Q: The target is a DUF943 family protein from Erwinia tracheiphila: MRDQQVCVTTDILVNNFPYTDKGKIDWWLKNKDMFKEKYGIPKPDSDGSFTVNFWDFGDGYVETDGYDRLCFSDMKPPLNCINKNSLMFVKNGKNTGMSFWVDGGIYRVKENGKTVKSNYE

The starting binder is a nanobody, numbered sequentially along its chain: QVQLVETGGGLVQPGGSLRLSCAASGFNFKTYNNGWARQVPGKGLEWVSYIFSGGNANYQDSVKGRFTISRDNAKSTVYLQMNSLKPEDTAVYYCATHPPVYILGSDYLSWGQGTQVTVSS

Structure prediction before any mutation:
């Protein structure tokens, strides 16, 4: 039976993440093989698409405030959430290719393999 | 093999103090994040305090000013100093740890076996 995969979005919590957009992208590129080998991440769906989200621990665990916080279903209230302070999204799209969504904008991997900042969303 | 062993629990009167210790082994302690959670009778498991590998700490509101989390990297030990104890602090206290990169929904959150704290006259 063929397993039909839904696009897997993986949420990763970090502290002491690089501050600069380039530093964040370089950090992923340096560590991506470790993520694949150790954790099986990214887990692409059938067309190769995926999203890996990096969130800052920030001030640590907090209570839920509704829909604006990331909450861990394997922990119970009150301190089972973090603020949604995004650091980077690593995305791969079937038609759009690899991209990095960071504070300063979107960096895309072009057809020639170079990663360049995009002037549009 | 991550191992966490809590000690220091016991029976104490309201207003008293206890110091919990969590001895850690089987991983690079100084790079991991650590916390204390508690299982209060009739409630679920809740985070009490959390300390990042870099030393920043946070606390749930009900224990701020009374509890202090700390870490000693040389002894691979996390402490929870609990002062001005109240009957509502009665719980089984668990030490927890995870790598500096934590994947939501993963099994990489590790727990000790717990130590009982009872605050009663």
């Amino acid at each position: 039976m063929r397993d039909q995969q839904v696009c897997v979005t993986t949420d990763i919590l970090v502290n002491n993440f690089p501050y600069t957009d380039k530093g964040k992208i370089d950090w992923w590129l340096k560590n991506k093989d470790m993520f694949k080998e150790k954790y099986g991440i990214p887990k692409p769906d059938s067309d190769g698409s995926f999203t890996v989200n990096f969130w800052d621990f920030g001030d640590g665990y907090v209570e839920t405030d509704g829909y604006d916080r990331l909450c861990f279903s394997d922990m119970k209230p009150p301190l089972n959430c973090i603020n949604k302070n995004s650091l980077m999204f690593v995305k791969n799209g079937k038609n759009t290719g690899m991209s990095f969504w960071v504070d300063g904008g979107i960096y895309r991997v072009k057809e020639n393999g170079k990663t360049v900042k995009s002037n549009y969303e | 093999q991550v191992q966490l062993v809590e000690t220091g629990g016991g029976l104490v009167q309201p207003g008293g103090s206890l110091r919990l210790s969590c001895a850690a082994s089987g991983f690079n302690f100084k790079t991991y994040n650590n916390g204390w959670a508690r299982q209060v009778p009739g409630k679920g498991l809740e985070w009490v305090s959390y300390i990042f590998s870099g030393g920043n700490a946070n606390y749930q509101d009900s224990v701020k000013g009374r509890f202090t989390i700390s870490r000693d990297n040389a002894k691979s030990t996390v402490y929870l100093q609990m002062n001005s104890l109240k009957p509502e602090d009665t719980a089984v206290y668990y030490c927890a740890t995870h790598p500096p990169v934590y994947i939501l929904g993963s099994d990489y959150l590790s727990w000790g076996q717990g130590t009982q704290v009872t605050v009663s006259s």

How does it sit?

A: Structures and outcomes here are all computed, not measured, with each edit's effect inferred from a predicted interface. The binder's CDR3 runs along a target strand, Tyr102 and Leu104 pairing backbones with target Leu13 and Asp11. Binder Val101 and Ile103 reach toward the target's helical Trp27, Phe35 and Tyr39. Binder Trp47, Tyr50, Phe52 and His98 cover target loops carrying Phe57, Tyr61, Met75 and Leu79.

Q: The first step makes I103Y and L104K in CDR3. Ile103 touches target Ile12, Tyr39 and Ile41; Leu104 touches target Asp11, Leu13 and Phe72. Does the variant retain less affinity than the start?

A: Yes, it is predicted to retain less, so the start remains the incumbent. No reliable pose emerges. A bulky ring may crowd one greasy site, or a charge may suit the other poorly.

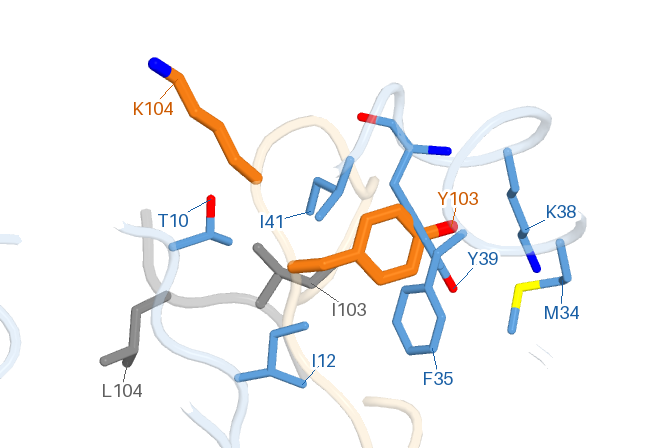
I103Y and L104K overlaid on the earlier pose near target Ile12, Tyr39 and Ile41, with old side chains gray, new ones orange and target residues blue. The close-ups each come from a single predicted structure, whose polar contacts are dashed; the description keeps to bonds found in a majority of the models.

Q: Next come Y59H in CDR2 and Y108R in CDR3. Tyr59 grazes target Leu79, and Tyr108 has no lasting contact. Do they damage the interface?

A: No, predicted binding benefits, and this becomes the incumbent. Neither new residue holds a steady contact with the target, so the contacts leave the gain unexplained.

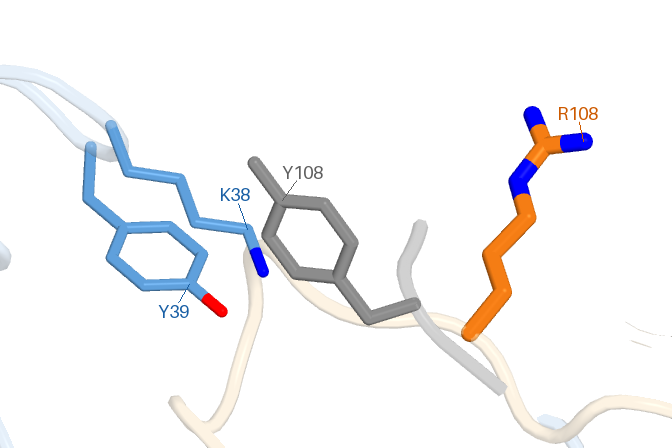
Y108R beside target Lys38 and Tyr39.

Q: Now P100A, V101I and Y102N, all in CDR3. Pro100 and Tyr102 pair backbones with target Asn15 and Leu13, and Val101 touches target Val14, Trp27 and Phe35. Does binding go down?

A: Yes, modelled binding goes down, and the edits are dropped. The placement becomes uncertain. Losing the tyrosine ring's cover over target Leu13 and Phe72 could matter, but the edits cannot be separated.

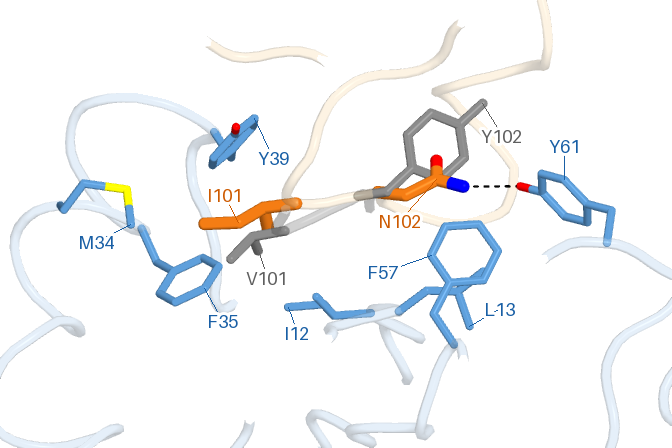
Y102N and V101I near target Leu13, Phe35 and Phe57.

Q: Take S53G in CDR2 with P100Y. Ser53 and the Pro100 backbone both hydrogen-bond to target Asn15. Does this strengthen or weaken the complex?

A: Neither, in the prediction, so the incumbent stays. Gly53 only brushes target Asn15, while Tyr100 lies against target Val14 and Asn15 and bonds to the latter's backbone. The added packing may offset the lost serine bond.

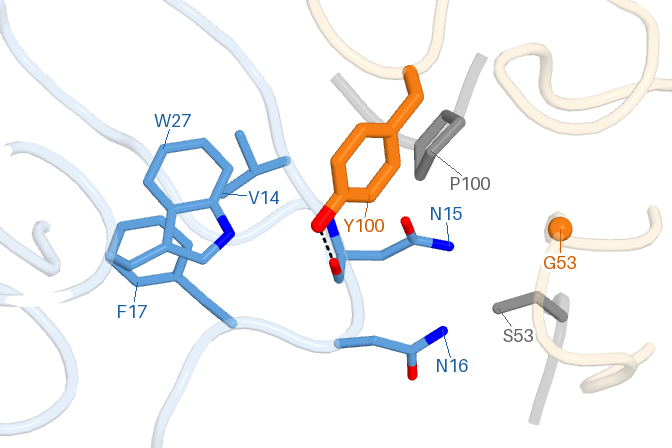
P100Y and S53G around target Val14, Asn15 and Asn16.

Q: What of Y102F and L104N? Both old residues pair with the target strand, Tyr102 resting on its Leu13 and Phe72, and Leu104 on its Asp11, Leu70 and Phe72. Do they weaken or strengthen binding?

A: They weaken predicted binding and are set aside. There is no trustworthy pose. Polar asparagine may be a poor partner for target Phe72, though the missing tyrosine hydroxyl could also contribute.

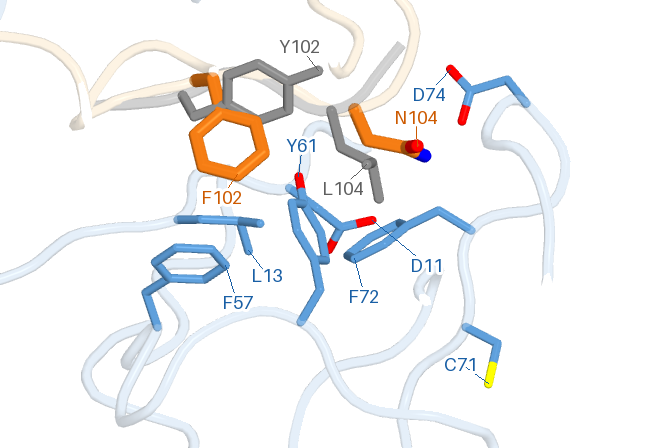
Y102F and L104N near target Asp11, Leu13 and Phe72.

Q: With S53T and V101Y, Ser53 starts out bonded to target Asn15, and Val101 sits against target Val14, Trp27 and Phe35. Does the binder attach better?

A: No, it is expected to attach about as before, and the incumbent stands. Thr53 bonds to target Asn15 and Asn16. Tyr101 reaches target Trp27, Met34, Phe35 and Tyr39, but binder Ile103 leaves target Ile12. The ring seems to fit at some cost to nearby packing.

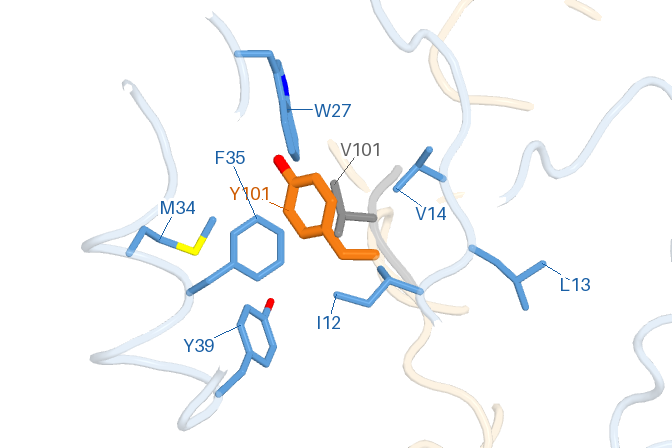
V101Y among target Trp27, Met34, Phe35 and Tyr39.

Q: Consider F52R in CDR2 with P100V. Phe52 lies on target Asn15, Asp59 and Gly60, and Pro100 pairs with target Asn15. Is less affinity retained?

A: Yes, less by prediction, so neither is kept. The binder finds no dependable position. Arginine might seem suited to target Asp59, but a flat ring may cover this loop better; the valine's share is unknown.

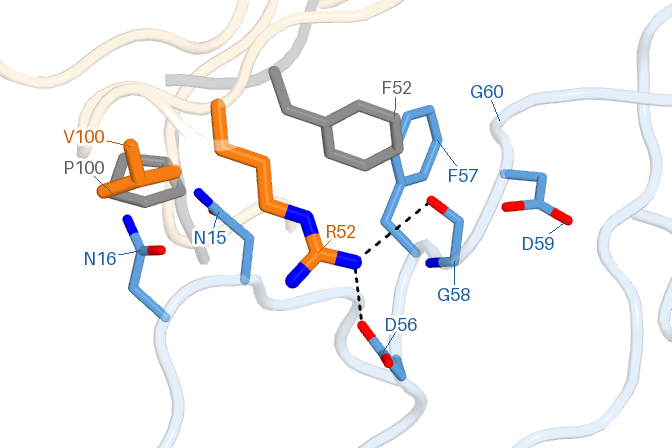
F52R and P100V near target Asn15, Asp59 and Gly60.

Q: Next are P100T, Y102R and L104V, whose old residues pair with target Asn15, Leu13 and Asp11 respectively. Does the interface suffer?

A: No, modelled binding holds, and the incumbent is unchanged. Arg102 and Val104 keep their backbone bonds, and Arg102 forms a salt bridge with target Asp74. Thr100 loses the bond to target Asn15, and binder Ile103 slips off target Ile12. Gains and losses may cancel.

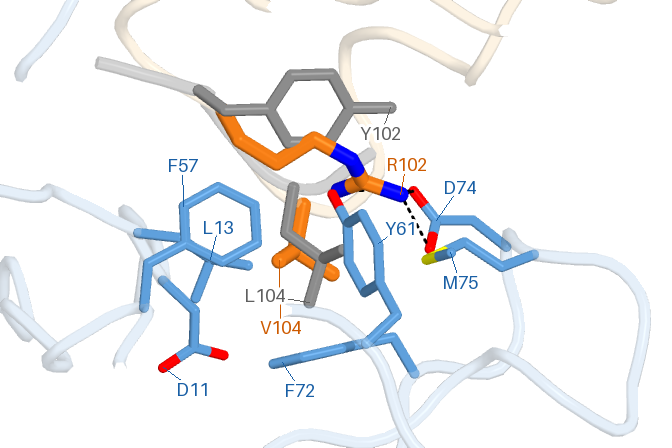
Y102R and L104V near target Asp11, Leu13 and Asp74.

Q: Now L104V comes with R108Q. Leu104 touches target Asp11, Leu70 and Phe72, while Arg108 has no stable partner. Does binding fall?

A: No, predicted binding rises sharply, giving a new incumbent. Val104 keeps the strand pairing and touches target Asp11, Leu13 and Phe72. Gln108 packs against and hydrogen-bonds to target Tyr39. Farther away, binder Asn58, Gln60 and Asp61 gain contacts with target Tyr61, Pro78 and Glu63. Valine's taste for strands and glutamine's new partner may both help; neither is tested alone.

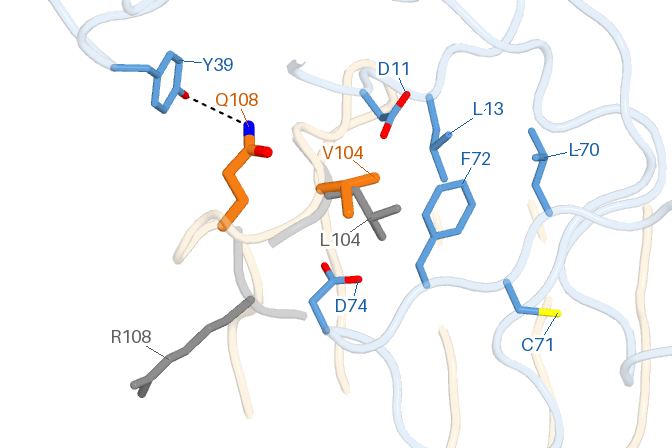
L104V and R108Q with target Asp11, Leu13, Tyr39 and Phe72.

Q: Then N56Q and A57T in CDR2, with H98I in CDR3. Asn56 bonds to the target's Gly58 backbone, Ala57 makes no regular contact, and His98 touches target Phe57 and bonds to target Tyr61. Is the complex stronger or weaker?

A: Stronger, as modelled, and all three edits are carried forward. Gln56 rests on target Asp59, Thr57 stays unengaged, and Ile98 packs against target Phe57 and Tyr61. Binder Tyr50 gains a bond to the target's Leu79 backbone, and binder Leu109 meets target Met75. An aliphatic side chain plausibly suits those aromatic rings, though the credit is shared.

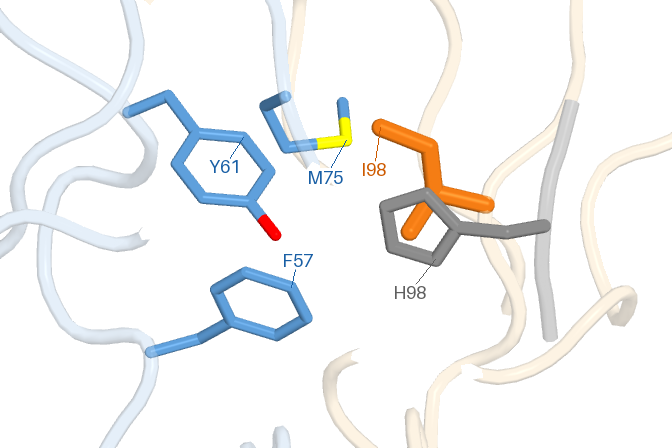
H98I beside target Phe57, Tyr61 and Met75.

Q: What about Q56I, P100F and Y102H? Gln56 touches target Asp59 and Pro100 pairs with target Asn15. Tyr102 pairs with target Leu13, touches Phe57 and bonds to Asp74. Do they weaken or strengthen binding?

A: They weaken it greatly in the prediction and are discarded. Ile56 hardly reaches target Asp59. Phe100 and His102 still touch the strand but lose their backbone bonds, and the bond to target Asp74 goes too. Binder Trp47 and Tyr50 leave target Met75, suggesting that the disturbance spreads beyond CDR3.

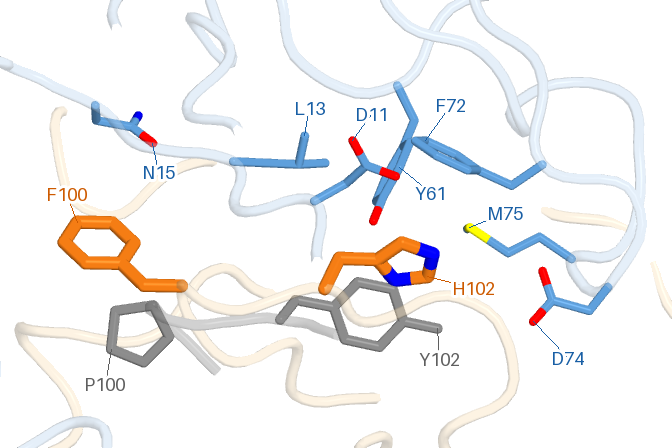
Y102H and P100F near target Leu13, Asn15 and Asp74, with the old binder overlaid on the new pose.

Q: Take F52L with P99I in CDR3. Phe52 now covers target Phe57, Gly60 and Tyr61, and Pro99 skims target Phe57. Does the binder attach better?

A: No, it is predicted to attach far less well, and the incumbent stays. No convincing pose appears. Leucine may not replace the ring's broad face, and removing proline may loosen CDR3.

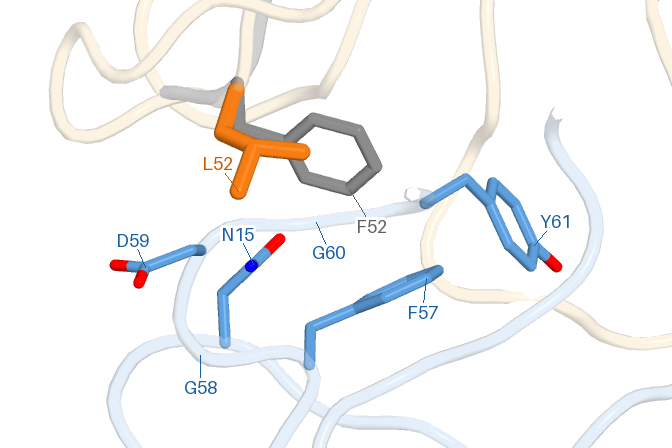
F52L overlaid on the earlier pose near target Phe57, Gly60 and Tyr61.

Q: Next, Y50V in CDR2 and I98F. Tyr50 spans target Tyr61, Met75 and Leu79, and Ile98 touches target Phe57 and Tyr61. Does the variant retain less affinity?

A: Yes, far less is predicted, so it is dropped. Val50 has no lasting hold on the target, and Phe98 keeps only target Phe57. Binder Trp47, Gln56 and Pro100 also lose contacts. Valine is probably too short, and phenylalanine may be the wrong shape.

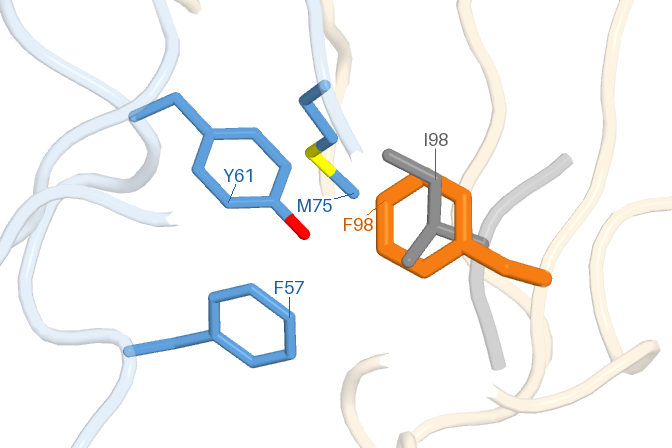
I98F near target Phe57, Tyr61 and Met75.

Q: Q56S and V101K replace the glutamine on target Asp59 and the valine on target Val14, Trp27 and Phe35. Do they harm the interface?

A: Yes, modelled binding suffers badly, and neither is kept. Ser56 just grazes target Gly58. Lys101 still touches target Val14 and Trp27 but not Phe35, and binder Tyr50 loses target Met75 and its bond to Leu79. A site that accepted tyrosine may dislike a charge.

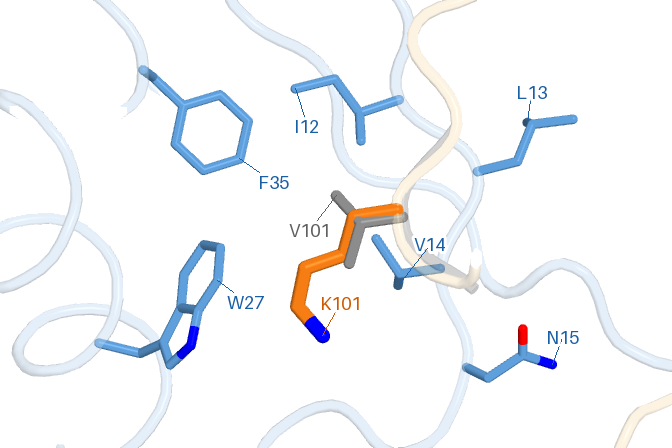
V101K among target Val14, Trp27 and Phe35.

Q: Now S53Q and P100S. Ser53 lightly touches target Asn15 and Asn16, while Pro100 both pairs with and rests on Asn15. Does binding drop?

A: Yes, predicted binding drops steeply, leaving the incumbent in place. Gln53 packs against target Asn15; Ser100 keeps the backbone bond but not the packing. Binder Trp47 and Tyr50 lose contacts too. These small local changes do not fully explain the loss.

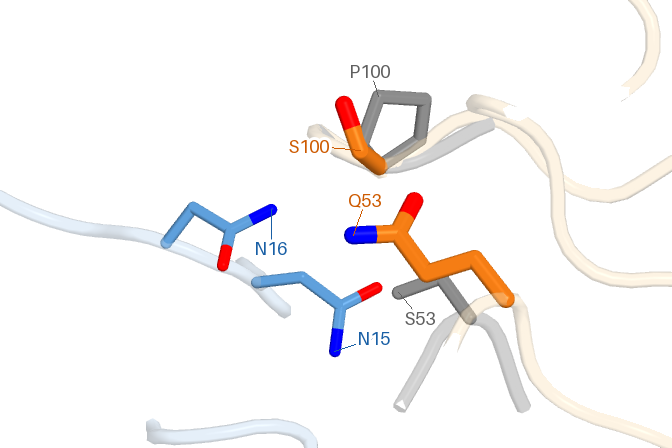
P100S and S53Q beside target Asn15 and Asn16.

Q: Consider Y50D with G105L in CDR3. Tyr50 lies across target Tyr61, Met75 and Leu79, and Gly105 bonds through its backbone to target Asp74. Do they strengthen or weaken the complex?

A: They weaken the computed complex severely and are left behind. The pose is unresolved. Aspartate would put a charge against a largely hydrophobic patch, and leucine may not fit where glycine does.

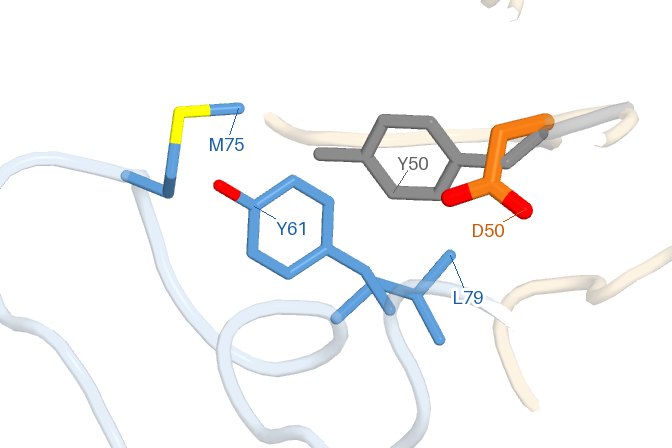
Y50D overlaid on the earlier pose near target Tyr61, Met75 and Leu79.

Q: P100G comes with V104L. Pro100 holds target Asn15, and Val104 pairs with target Asp11 and touches Leu13 and Phe72. Is binding weaker or stronger?

A: Much weaker, by prediction, so the incumbent remains. Leu104 keeps valine's contacts, but Gly100 disengages and the pose shifts, taking binder Trp47 off target Met75 and Lys76. Glycine's flexibility is a plausible cause, though it is not isolated.

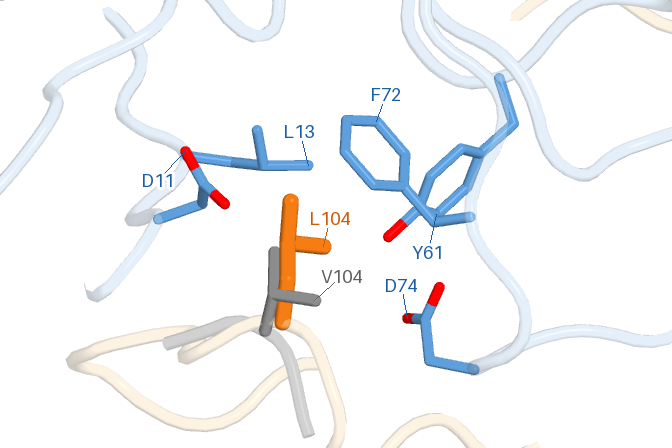
V104L near target Asp11, Leu13 and Phe72.

Q: And P100N with V104I, again at the residues paired with target Asn15 and Asp11. Does the binder attach better?

A: No, it is expected to attach much less well, and both are dropped. The backbone bonds survive and Ile104 matches valine's contacts, but Asn100 does not pack on target Asn15. Binder Trp47 loses target Lys76, and binder Tyr50 loses target Met75 and its bond to Leu79. Proline may help seat this incumbent, although an earlier one tolerated tyrosine or threonine.

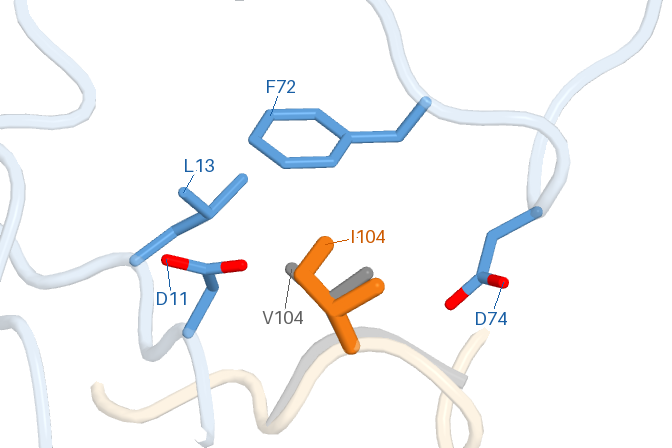
V104I near target Asp11, Leu13 and Phe72.

Q: Which design is best overall?

A: The incumbent carrying N56Q, A57T, Y59H, H98I, L104V and Y108Q, the last by way of arginine. Its modelled interface is confident, and its predicted binding far exceeds the start's: QVQLVETGGGLVQPGGSLRLSCAASGFNFKTYNNGWARQVPGKGLEWVSYIFSGGQTNHQDSVKGRFTISRDNAKSTVYLQMNSLKPEDTAVYYCATIPPVYIVGSDQLSWGQGTQVTVSS

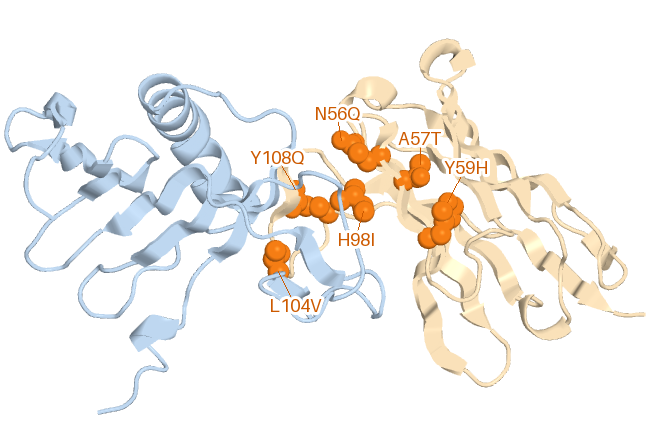
The whole final complex, with the target pale blue, the binder pale orange and side chains that differ from the start as orange spheres.

Q: What does this target want from a binder?

A: The predictions favor a CDR3 that pairs backbones with target Asp11, Leu13 and Asn15. On the binder, they favor proline at 100, an uncharged, hydrophobic side chain at 101, and isoleucine at 103 facing the target's helical aromatics. Position 102 does well with tyrosine, or in one combination arginine, both able to reach target Asp74. Valine at 104, glycine at 105 and glutamine at 108, against target Tyr39, complete the loop.

Over the target's Phe57, Tyr61, Met75 and Leu79, they favor binder Trp47, Tyr50 and Phe52 as broad aromatic surfaces, with aliphatic Ile98 alongside. They disfavor charges at binder positions 50, 52, 101 and 104, smaller side chains at 50 and 52, and changes that undo the strand pairing. Because every step combines edits, each preference for a single position remains an inference.